# Nanobody design against a Salinicoccus tRNA methyltransferase

The target is tRNA (adenine22-N1)-methyltransferase from Salinicoccus, or possibly one domain of it.

Target sequence: MIDERLKYAADHIKGDNLADIGSDHAYLPIYAVREGLIKSAICGEVVPGPYEATVKNISTYGYGDRIEARLGDGLKILTPDDELDTITICGMGGPLIASILRDGFDNVRDFPRLVLQANNYTHPLRKAVSELNYSIVHEKVLKLGKHYYEIIVCDHGESREMLTEKELHFGPVNLERREEAFLMKVRWEYEHQKRIFDNIDGDKNTDKRNEIKSKIKLLEEVLEDED

The site centres on the target's strand from Ile67 to Leu71, with adjoining loops and helical residues including Tyr51, Glu52 and Lys76. The binder is a 122-residue nanobody, numbered sequentially along its chain.

Starting sequence: QVQLVESGGGLVQAGGSLRLSCAASGSISSFVMIGWYRQAPGKQRELVAVINSNGDTYYADSVEGRSTISSDNAKNTVYLQLSSLKPEDTAVYYCNAKKPRSRRGPPSEEYWGQGTQVTVSS

The predicted pose of the binder on its target:
């Protein structure tokens, strides 16, 4: 029904009322209702085919009285009449999650918890939640097969501390906890950037070469801070 | 409560066009989704087109490129323009709307019209 990364995201859902963006058959909301984690959910889909499949799946599982599908782009499925405790946005790249947050947060009331599961490129995601005055309260890197997935849990707070570039790239909680999967992801990124650097013509690509060199230095710093 | 009244159905030759109207008894700006479903004889009711509260439109694959949904908020009316009609488009067409319940969670209040028959002859 749902995999390890979505189960991990579900464990961080807060309260009774969920919105799940890009829900894909409503598997996460169905799991959450079945496990007693929530009472009700709104599921967002942007494409009619996936939307109809989601409506059918909700009906097949018998949750039509608690789970509702809507067609719309990201958070624009929501209205001021919707009361929500948590929003989940899962299975997307970080830039897409960031744009969903920036473009639609005006439709959101009462600053629900954000549980975000990014497939890659989390820097713009962390920047977007920071701009919305959310603080990152938990992070996790999961290695599943050959892929690394990030889960970022955010609560609205009064802190307006800017995240450093290091924290935007790697995650403030990830940097503090230094869990094995996180460090494996950093080492994988380091090896990739070293390969690019070794193959680039320094005389013709000075700006790109310096950019990569700076990134390599940051990756080395993270790897050298081992517990 | 909200009432939805469809009009504009009828008999049309293949290749022709029709415009269906759905008049609502209340403000359509209060709906999170409003649109059209259809049910052919012996088949399940299926989505045709939706317009949401942001004005964005969505179409089923079977009618994409041949249909346009639009709204007139001043008249509280939603239109479905169907063109290049095929015998397979023969169905009862229903207006459907979802209105969020204030200070309550899902599901939204759902409203259906009585339907209007569209018959496409060859």
């Amino acid at each position: 029904m749902i995999d390890e990364r979505l189960k991990y995201a579900a464990d961080h859902i807060k309260g009774d009322n969920l919105a799940d963006i890009g829900s894909d058959h409503a598997y996460l909301p169905i799991y959450a209702v079945r496990e007693g984690l929530i009472k009700s959910a709104i599921c967002g889909e942007v494409v009619p085919g996936p939307y109809e499949a989601t409506v059918k799946n909700i009906s097949t599982y018998g949750y039509g009285d608690r789970i509702e599908a809507r067609l719309g782009d990201g958070l624009k499925i929501l209205t001021p009449d919707d009361e929500l405790d948590t929003i989940t946005i899962c299975g997307m790249g970080g830039p897409l999650i960031a744009s969903i947050l920036r473009d639609g947060f005006d439709n959101v009331r009462d600053f629900p918890r954000l549980v975000l599961q990014a497939n890659n490129y989390t820097h713009p995601l962390r920047k977007a939640v920071s701009e919305l005055n959310y603080s990152i309260v938990h992070e996790k890197v999961l290695k599943l097969g050959k892929h690394y997935y990030e889960i970022i849990v955010c609560d609205h707070g009064e802190s307006r501390e800017m995240l450093t570039e290091k924290e935007l790239h790697f995650g403030p909680v990830n940097l503090e906890r230094r869990e094995e999967a996180f460090l494996m992801k950093v080492r994988w990124e380091y090896e990739h950037q070293k390969r690019i650097f070794d193959n680039i013509d320094g005389d013709k690509n000075t700006d790109k070469r310096n950019e990569i060199k700076s990134k390599i230095k940051l990756l080395e710093e993270v790897l050298e801070d081992e517990d | 409560q909200v009432q939805l009244v469809e009009s504009g159905g009828g008999l049309v030759q293949a290749g022709g066009s029709l415009r269906l109207s759905c008049a609502a008894s209340g403000s359509i700006s209060s709906f999170v989704m409003i649109g059209w479903y259809r049910q052919a004889p012996g088949k399940q009711r299926e989505l045709v087109a939706v317009i949401n509260s942001n004005g964005d439109t969505y179409y089923a694959d079977s009618v994409e490129g041949r249909s346009t949904i639009s709204s007139d908020n001043a008249k509280n009316t939603v239109y479905l323009q169907l063109s290049s009609l095929k015998p397979e488009d023969t169905a009862v067409y229903y207006c459907n709307a979802k209105k969020p319940r204030s200070r309550r969670g899902p599901p939204s209040e759902e409203y259906w019209g009585q339907g209007t028959q569209v018959t496409v002859s060859s």

Every structure and binding verdict here comes from computation, not measurement. Each variant is built on, and compared with, the best design so far, called the baseline. Mutations are always in the binder.

## CDR2 and CDR3 around the strand

Would I regret ordering V50A with P100L? Probably, as predicted binding is far worse. The binder's Val50 rests against the target's Leu71, while its Pro100 only grazes Arg70 and nearby residues. The variant has no reliable pose. Alanine may leave a hydrophobic gap, but either mutation could be responsible.

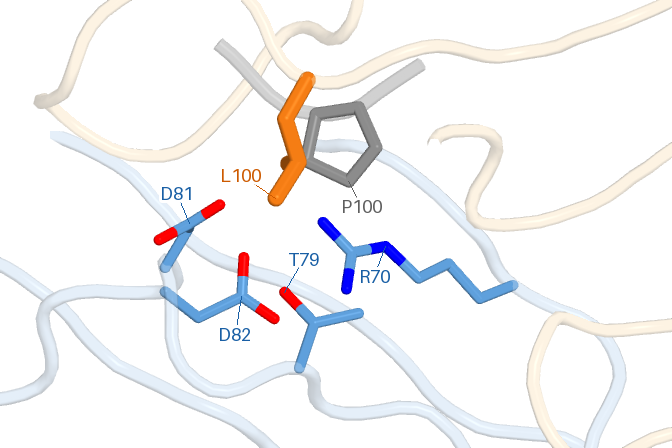
P100L near the target's Arg70, Thr79, Asp81 and Asp82, with the old side chain gray, the new one orange and target residues blue. Only one of the repeated predictions is pictured each time, with dashes for its possible hydrogen bonds; the text goes by what most predictions agree on, which may be fewer bonds.

Does P107I raise, lower or preserve predicted binding? It raises it greatly, and becomes the baseline. Proline in this CDR3 position contacts the target's Asp65, whereas isoleucine lies against Arg66, Ile67 and Glu68. Its branched hydrocarbon probably covers more of the strand's beginning, where even charged residues offer nonpolar carbons.

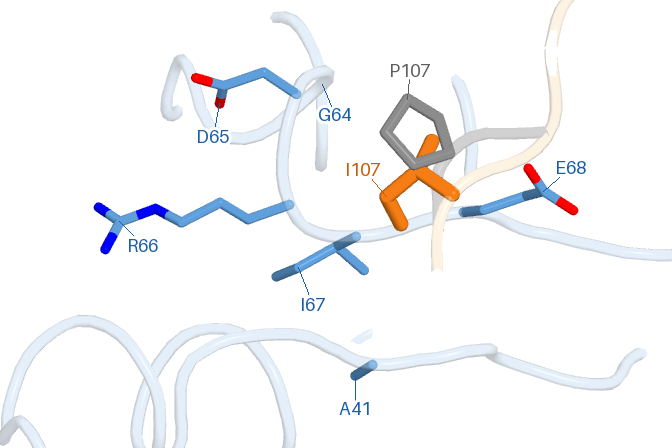
P107I beside the target's Asp65, Arg66, Ile67 and Glu68.

Is Y59S with I107M predicted to enhance affinity, reduce it or neither? It reduces it, so the baseline stands. Serine gives up tyrosine's faint contact with the target's Pro48. Methionine reaches Ser40 and Asp65 and keeps Arg66 and Glu68, but loses Ile67. The flexible chain may fit less snugly, although its effect cannot be separated from that of Y59S.

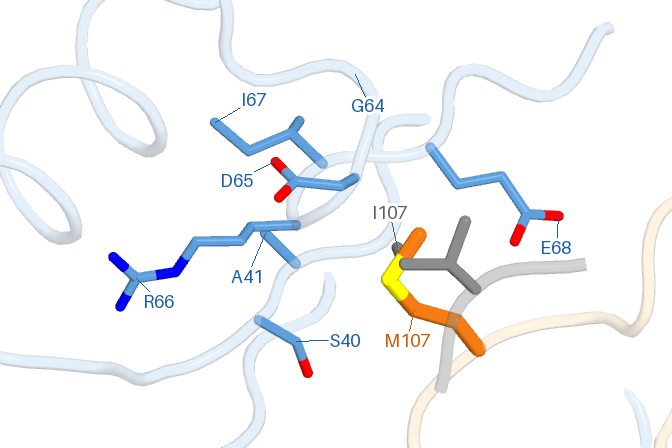
I107M among the target's Ser40 and Gly64 to Glu68.

## The Leu71 patch and Glu68

Would Y58K be a regrettable order? Probably, since modelled binding falls sharply. The binder's Tyr58 covers the target's Val46, Leu71 and Gly72 and hydrogen-bonds to the Asp73 backbone. With lysine, the model finds no convincing placement. A slender, charged chain is presumably a poor substitute for a broad ring on this largely nonpolar patch.

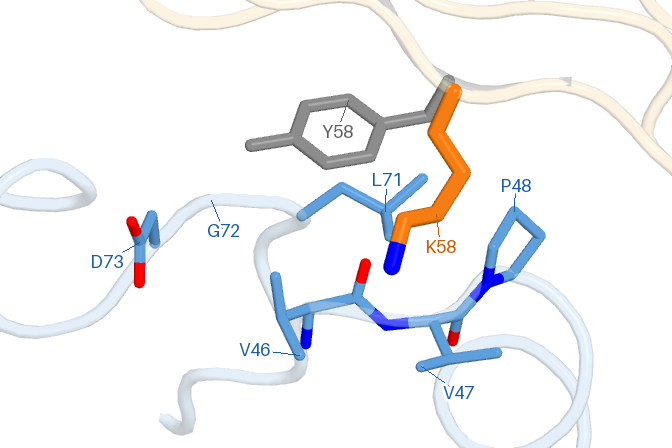
Y58K, overlaid on the baseline pose, near the target's Val46, Leu71, Gly72 and Asp73.

What does N52Q do to predicted binding? It lowers it greatly. The binder's Asn52 just brushes the target's Leu71 and Gly72, while glutamine hydrogen-bonds to the Leu71 backbone. Other contacts appear too, but the binder's Met33 loses Tyr51, its Tyr58 loses Val46, and its Asn54 loses a bond to the Lys76 backbone. The longer side chain may gain its bond by unsettling its neighbours.

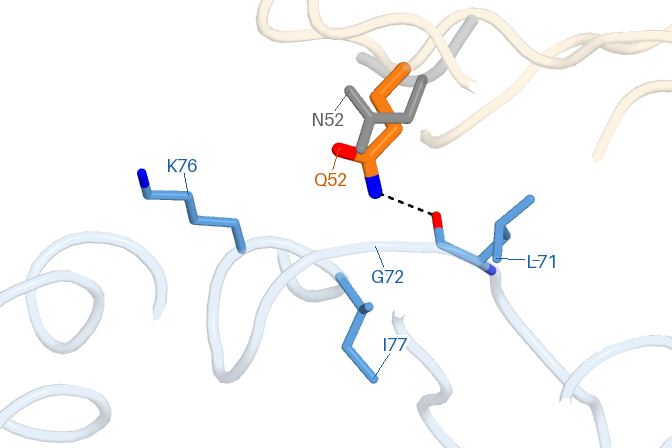
N52Q near the target's Leu71, Gly72, Lys76 and Ile77.

Is S108Q affinity-enhancing, affinity-reducing or neutral in the model? Strongly reducing. The binder's Ser108 makes both backbone and side-chain hydrogen bonds with the target's Glu68, which glutamine hardly reaches. Bonds from the binder's Leu47 to Glu52 and from its Lys98 to Ala69 also disappear, despite a new salt bridge from its Arg103 to Glu83. Serine's small size probably lets CDR3 sit close to the strand.

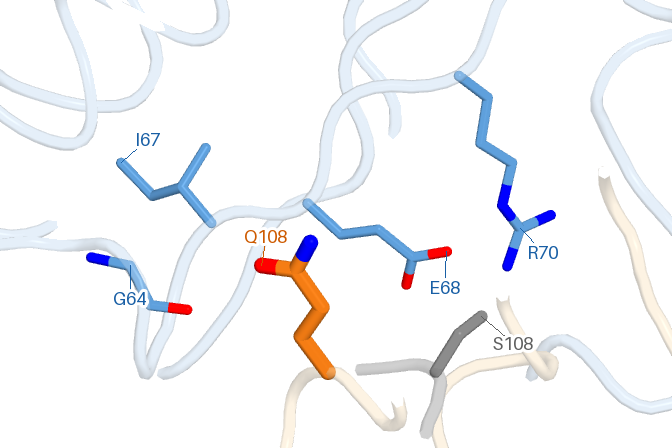
S108Q beside the target's Ile67, Glu68 and Arg70.

## CDR1 and the surroundings of Tyr51

Would I regret M33Q with N52T? No, predicted binding improves, and both mutations join the baseline. The binder's Met33 leans on the target's Tyr51, Arg70 and Leu71, whereas glutamine hydrogen-bonds to Tyr51 and the Leu71 backbone. Thr52 stays in light contact with Leu71, and the binder's Asn54 loses its bond to Lys76. Glutamine's amide plausibly satisfies polar groups that methionine only covers, but neither mutation is tested alone.

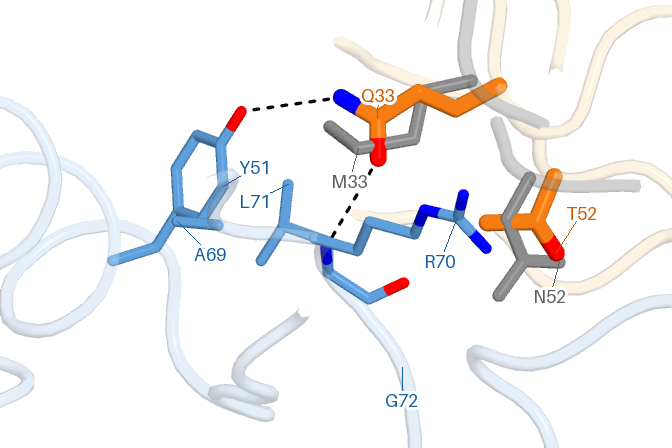
M33Q and N52T near the target's Tyr51, Arg70, Leu71 and Gly72.

Does S30G raise, lower or preserve computed binding? It roughly preserves it, and is not carried forward. Neither serine nor glycine makes lasting contact with the target from this CDR1 position. The binder's Pro100 picks up Asp81 and its Pro106 picks up Asn17, with no clear benefit.

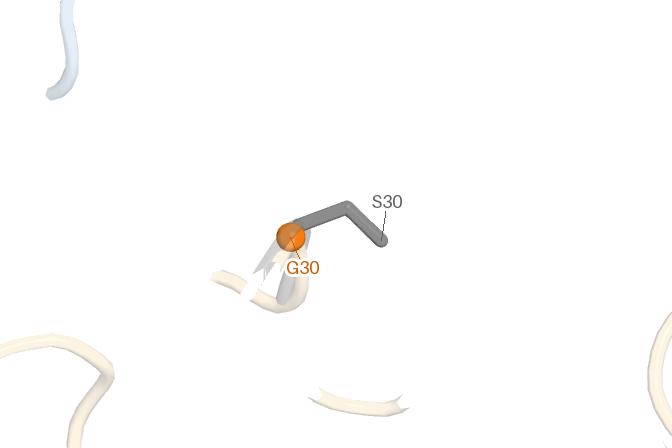
S30G, with no target residue close enough to draw.

How does D56E with K98I rate for predicted affinity? It reduces it sharply, leaving no dependable pose. The binder's Asp56 only skims the target's Lys76, but its Lys98 hydrogen-bonds to Tyr51 and the Ala69 backbone. Isoleucine's side chain cannot donate such bonds, which makes K98I the likelier cause, though D56E may contribute.

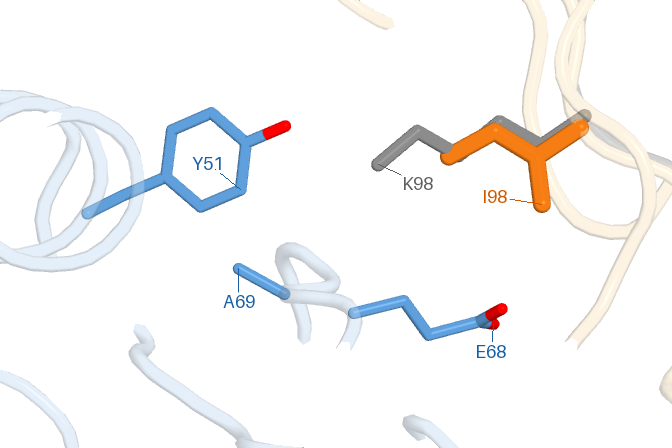
K98I near the target's Tyr51, Glu68 and Ala69.

## The rim and the central contacts

Would I regret ordering I34M, K99L, S102G and G105S together? No, modelled binding improves, and all four enter the baseline. Positions 34 and 99 have no sustained target contact before or after. Position 102 loses a slight touch on the target's Glu83, position 105 loses slight touches on Asn17 and Ser40, and the binder's Tyr58 leaves Val46. These contacts do not explain the gain.

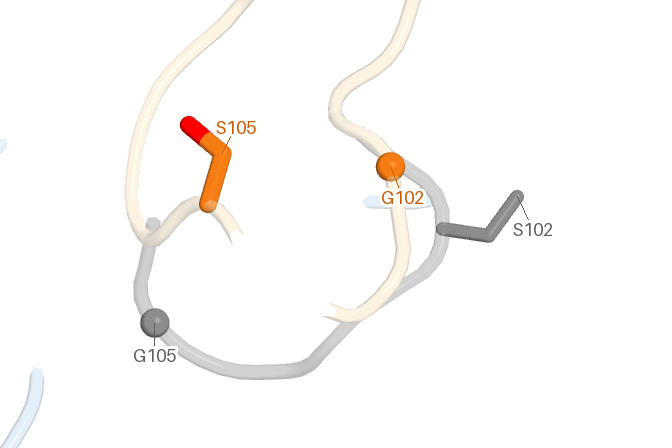
G105S and S102G, with the old binder overlaid on the new pose and no target residue close enough to draw.

Which way do S30N, M34I, Y58K and S105I move predicted binding? Far down, with no trustworthy pose. Of the four replaced residues, only Tyr58 holds steady contacts, with the target's Leu71 and Gly72. Y58K alone causes a similar drop in the earlier variant, so it may well suffice here.

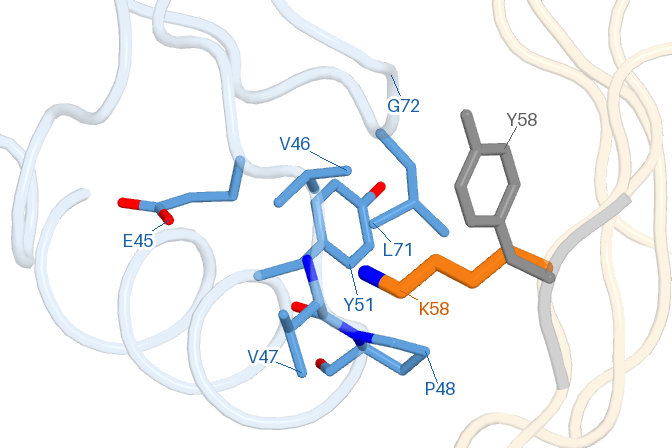
Y58K, overlaid on the baseline pose, near the target's Val46, Tyr51, Leu71 and Gly72.

Do T52K, D56Q, Y58H and P100D enhance predicted affinity, reduce it or leave it alone? They reduce it greatly, and the binder's placement becomes uncertain. The binder's Thr52, Asp56 and Pro100 lightly touch the target's Leu71, Lys76 and Asp81, respectively. Histidine may cover Leu71 and Gly72 less well than tyrosine, and lysine may be too long for position 52, as glutamine seems to be. No single cause is established.

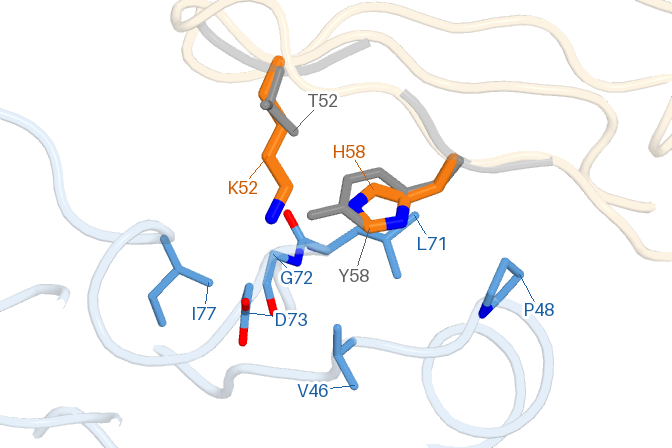
Y58H and T52K, overlaid on the baseline pose, near the target's Val46, Leu71, Gly72 and Asp73.

## Asn54 and the contacts along the strand

Is N54D with I107P an order I would regret? Probably, for predicted binding is much weaker and no pose is convincing. The binder's Asn54 now only grazes the target's Lys76, while its Ile107 spans Asp65 to Glu68. Restoring proline undoes an earlier large gain and likely explains much of the loss, though the added negative charge could matter too.

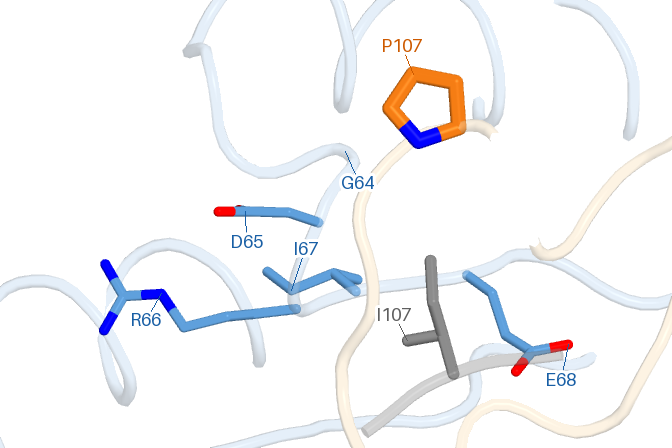
I107P, overlaid on the baseline pose, beside the target's Gly64 to Glu68.

Does Q33L with N54E raise, lower or preserve modelled binding? It lowers it steeply, with no reliable pose. Leucine cannot make glutamine's hydrogen bonds to the target's Tyr51 and Leu71 backbone. Yet methionine also lacks them and supports a pose, so leucine's branched shape, or the acid replacing Asn54 near the target's Lys76, may be involved.

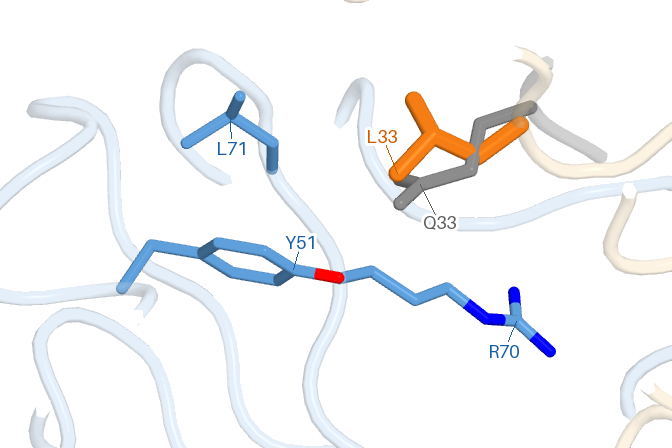
Q33L, overlaid on the baseline pose, near the target's Tyr51, Arg70 and Leu71.

How do N54D, K98I, P106N and I107N rate for predicted affinity? Strongly reducing, without a credible pose. The binder's Asn54 and Pro106 make only glancing contacts. However, the variant also replaces Lys98, bonded to the target's Ala69 backbone, and Ile107, which covers Asp65 to Glu68. Losing both is a plausible cause, though the shares are unknown.

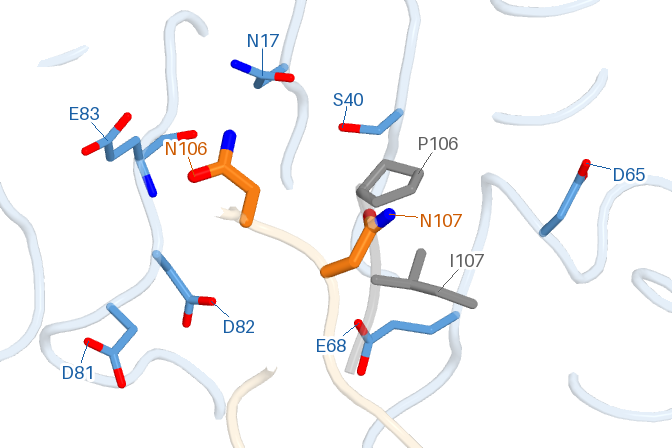
I107N and P106N, overlaid on the baseline pose, with the target's Asn17, Ser40, Asp65, Glu68 and Asp81 to Glu83.

## The whole interface

The best design carries M33Q, I34M, N52T, K99L, S102G, G105S and P107I. Its interface is confidently modelled, and its predicted binding is far better than the starting design's.

Final sequence: QVQLVESGGGLVQAGGSLRLSCAASGSISSFVQMGWYRQAPGKQRELVAVITSNGDTYYADSVEGRSTISSDNAKNTVYLQLSSLKPEDTAVYYCNAKLPRGRRSPISEEYWGQGTQVTVSS

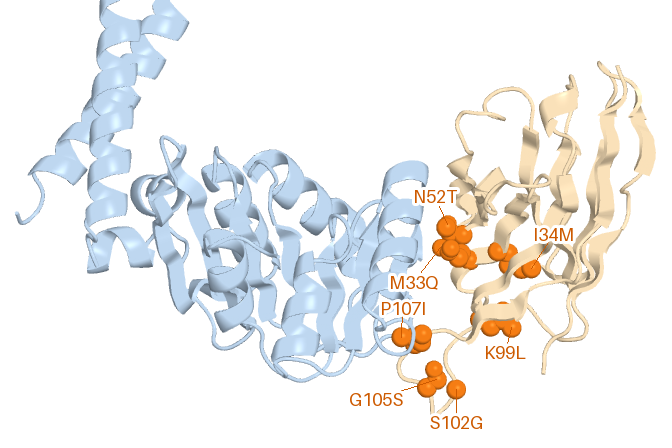
The final complex, with the target pale blue, the binder pale orange and side chains that differ from the start as orange spheres.

What does this target want from a binder? The predictions favor close cover of its strand. The clearest preferences, each tested alone, are a branched hydrophobic isoleucine at binder position 107 against Asp65 to Glu68, a small serine at 108 bonding to Glu68 and Arg70, and an aromatic tyrosine at 58 over Leu71 and Gly72.

Combined mutations give more tentative support to glutamine at 33, bonding to Tyr51 and the Leu71 backbone, alongside a short threonine at 52. They also favor keeping lysine at 98 for the Ala69 backbone and valine at 50 against Leu71. The binder's Val32, against Arg70 and Thr79, and Leu47, against Tyr51 and Glu52, complete the interface but are never varied.

The predictions argue against proline at 107, lysine at 58, and longer side chains such as glutamine at 52 or 108. Acids at 54 appear only in poorly scoring combinations, so their own effect remains unknown.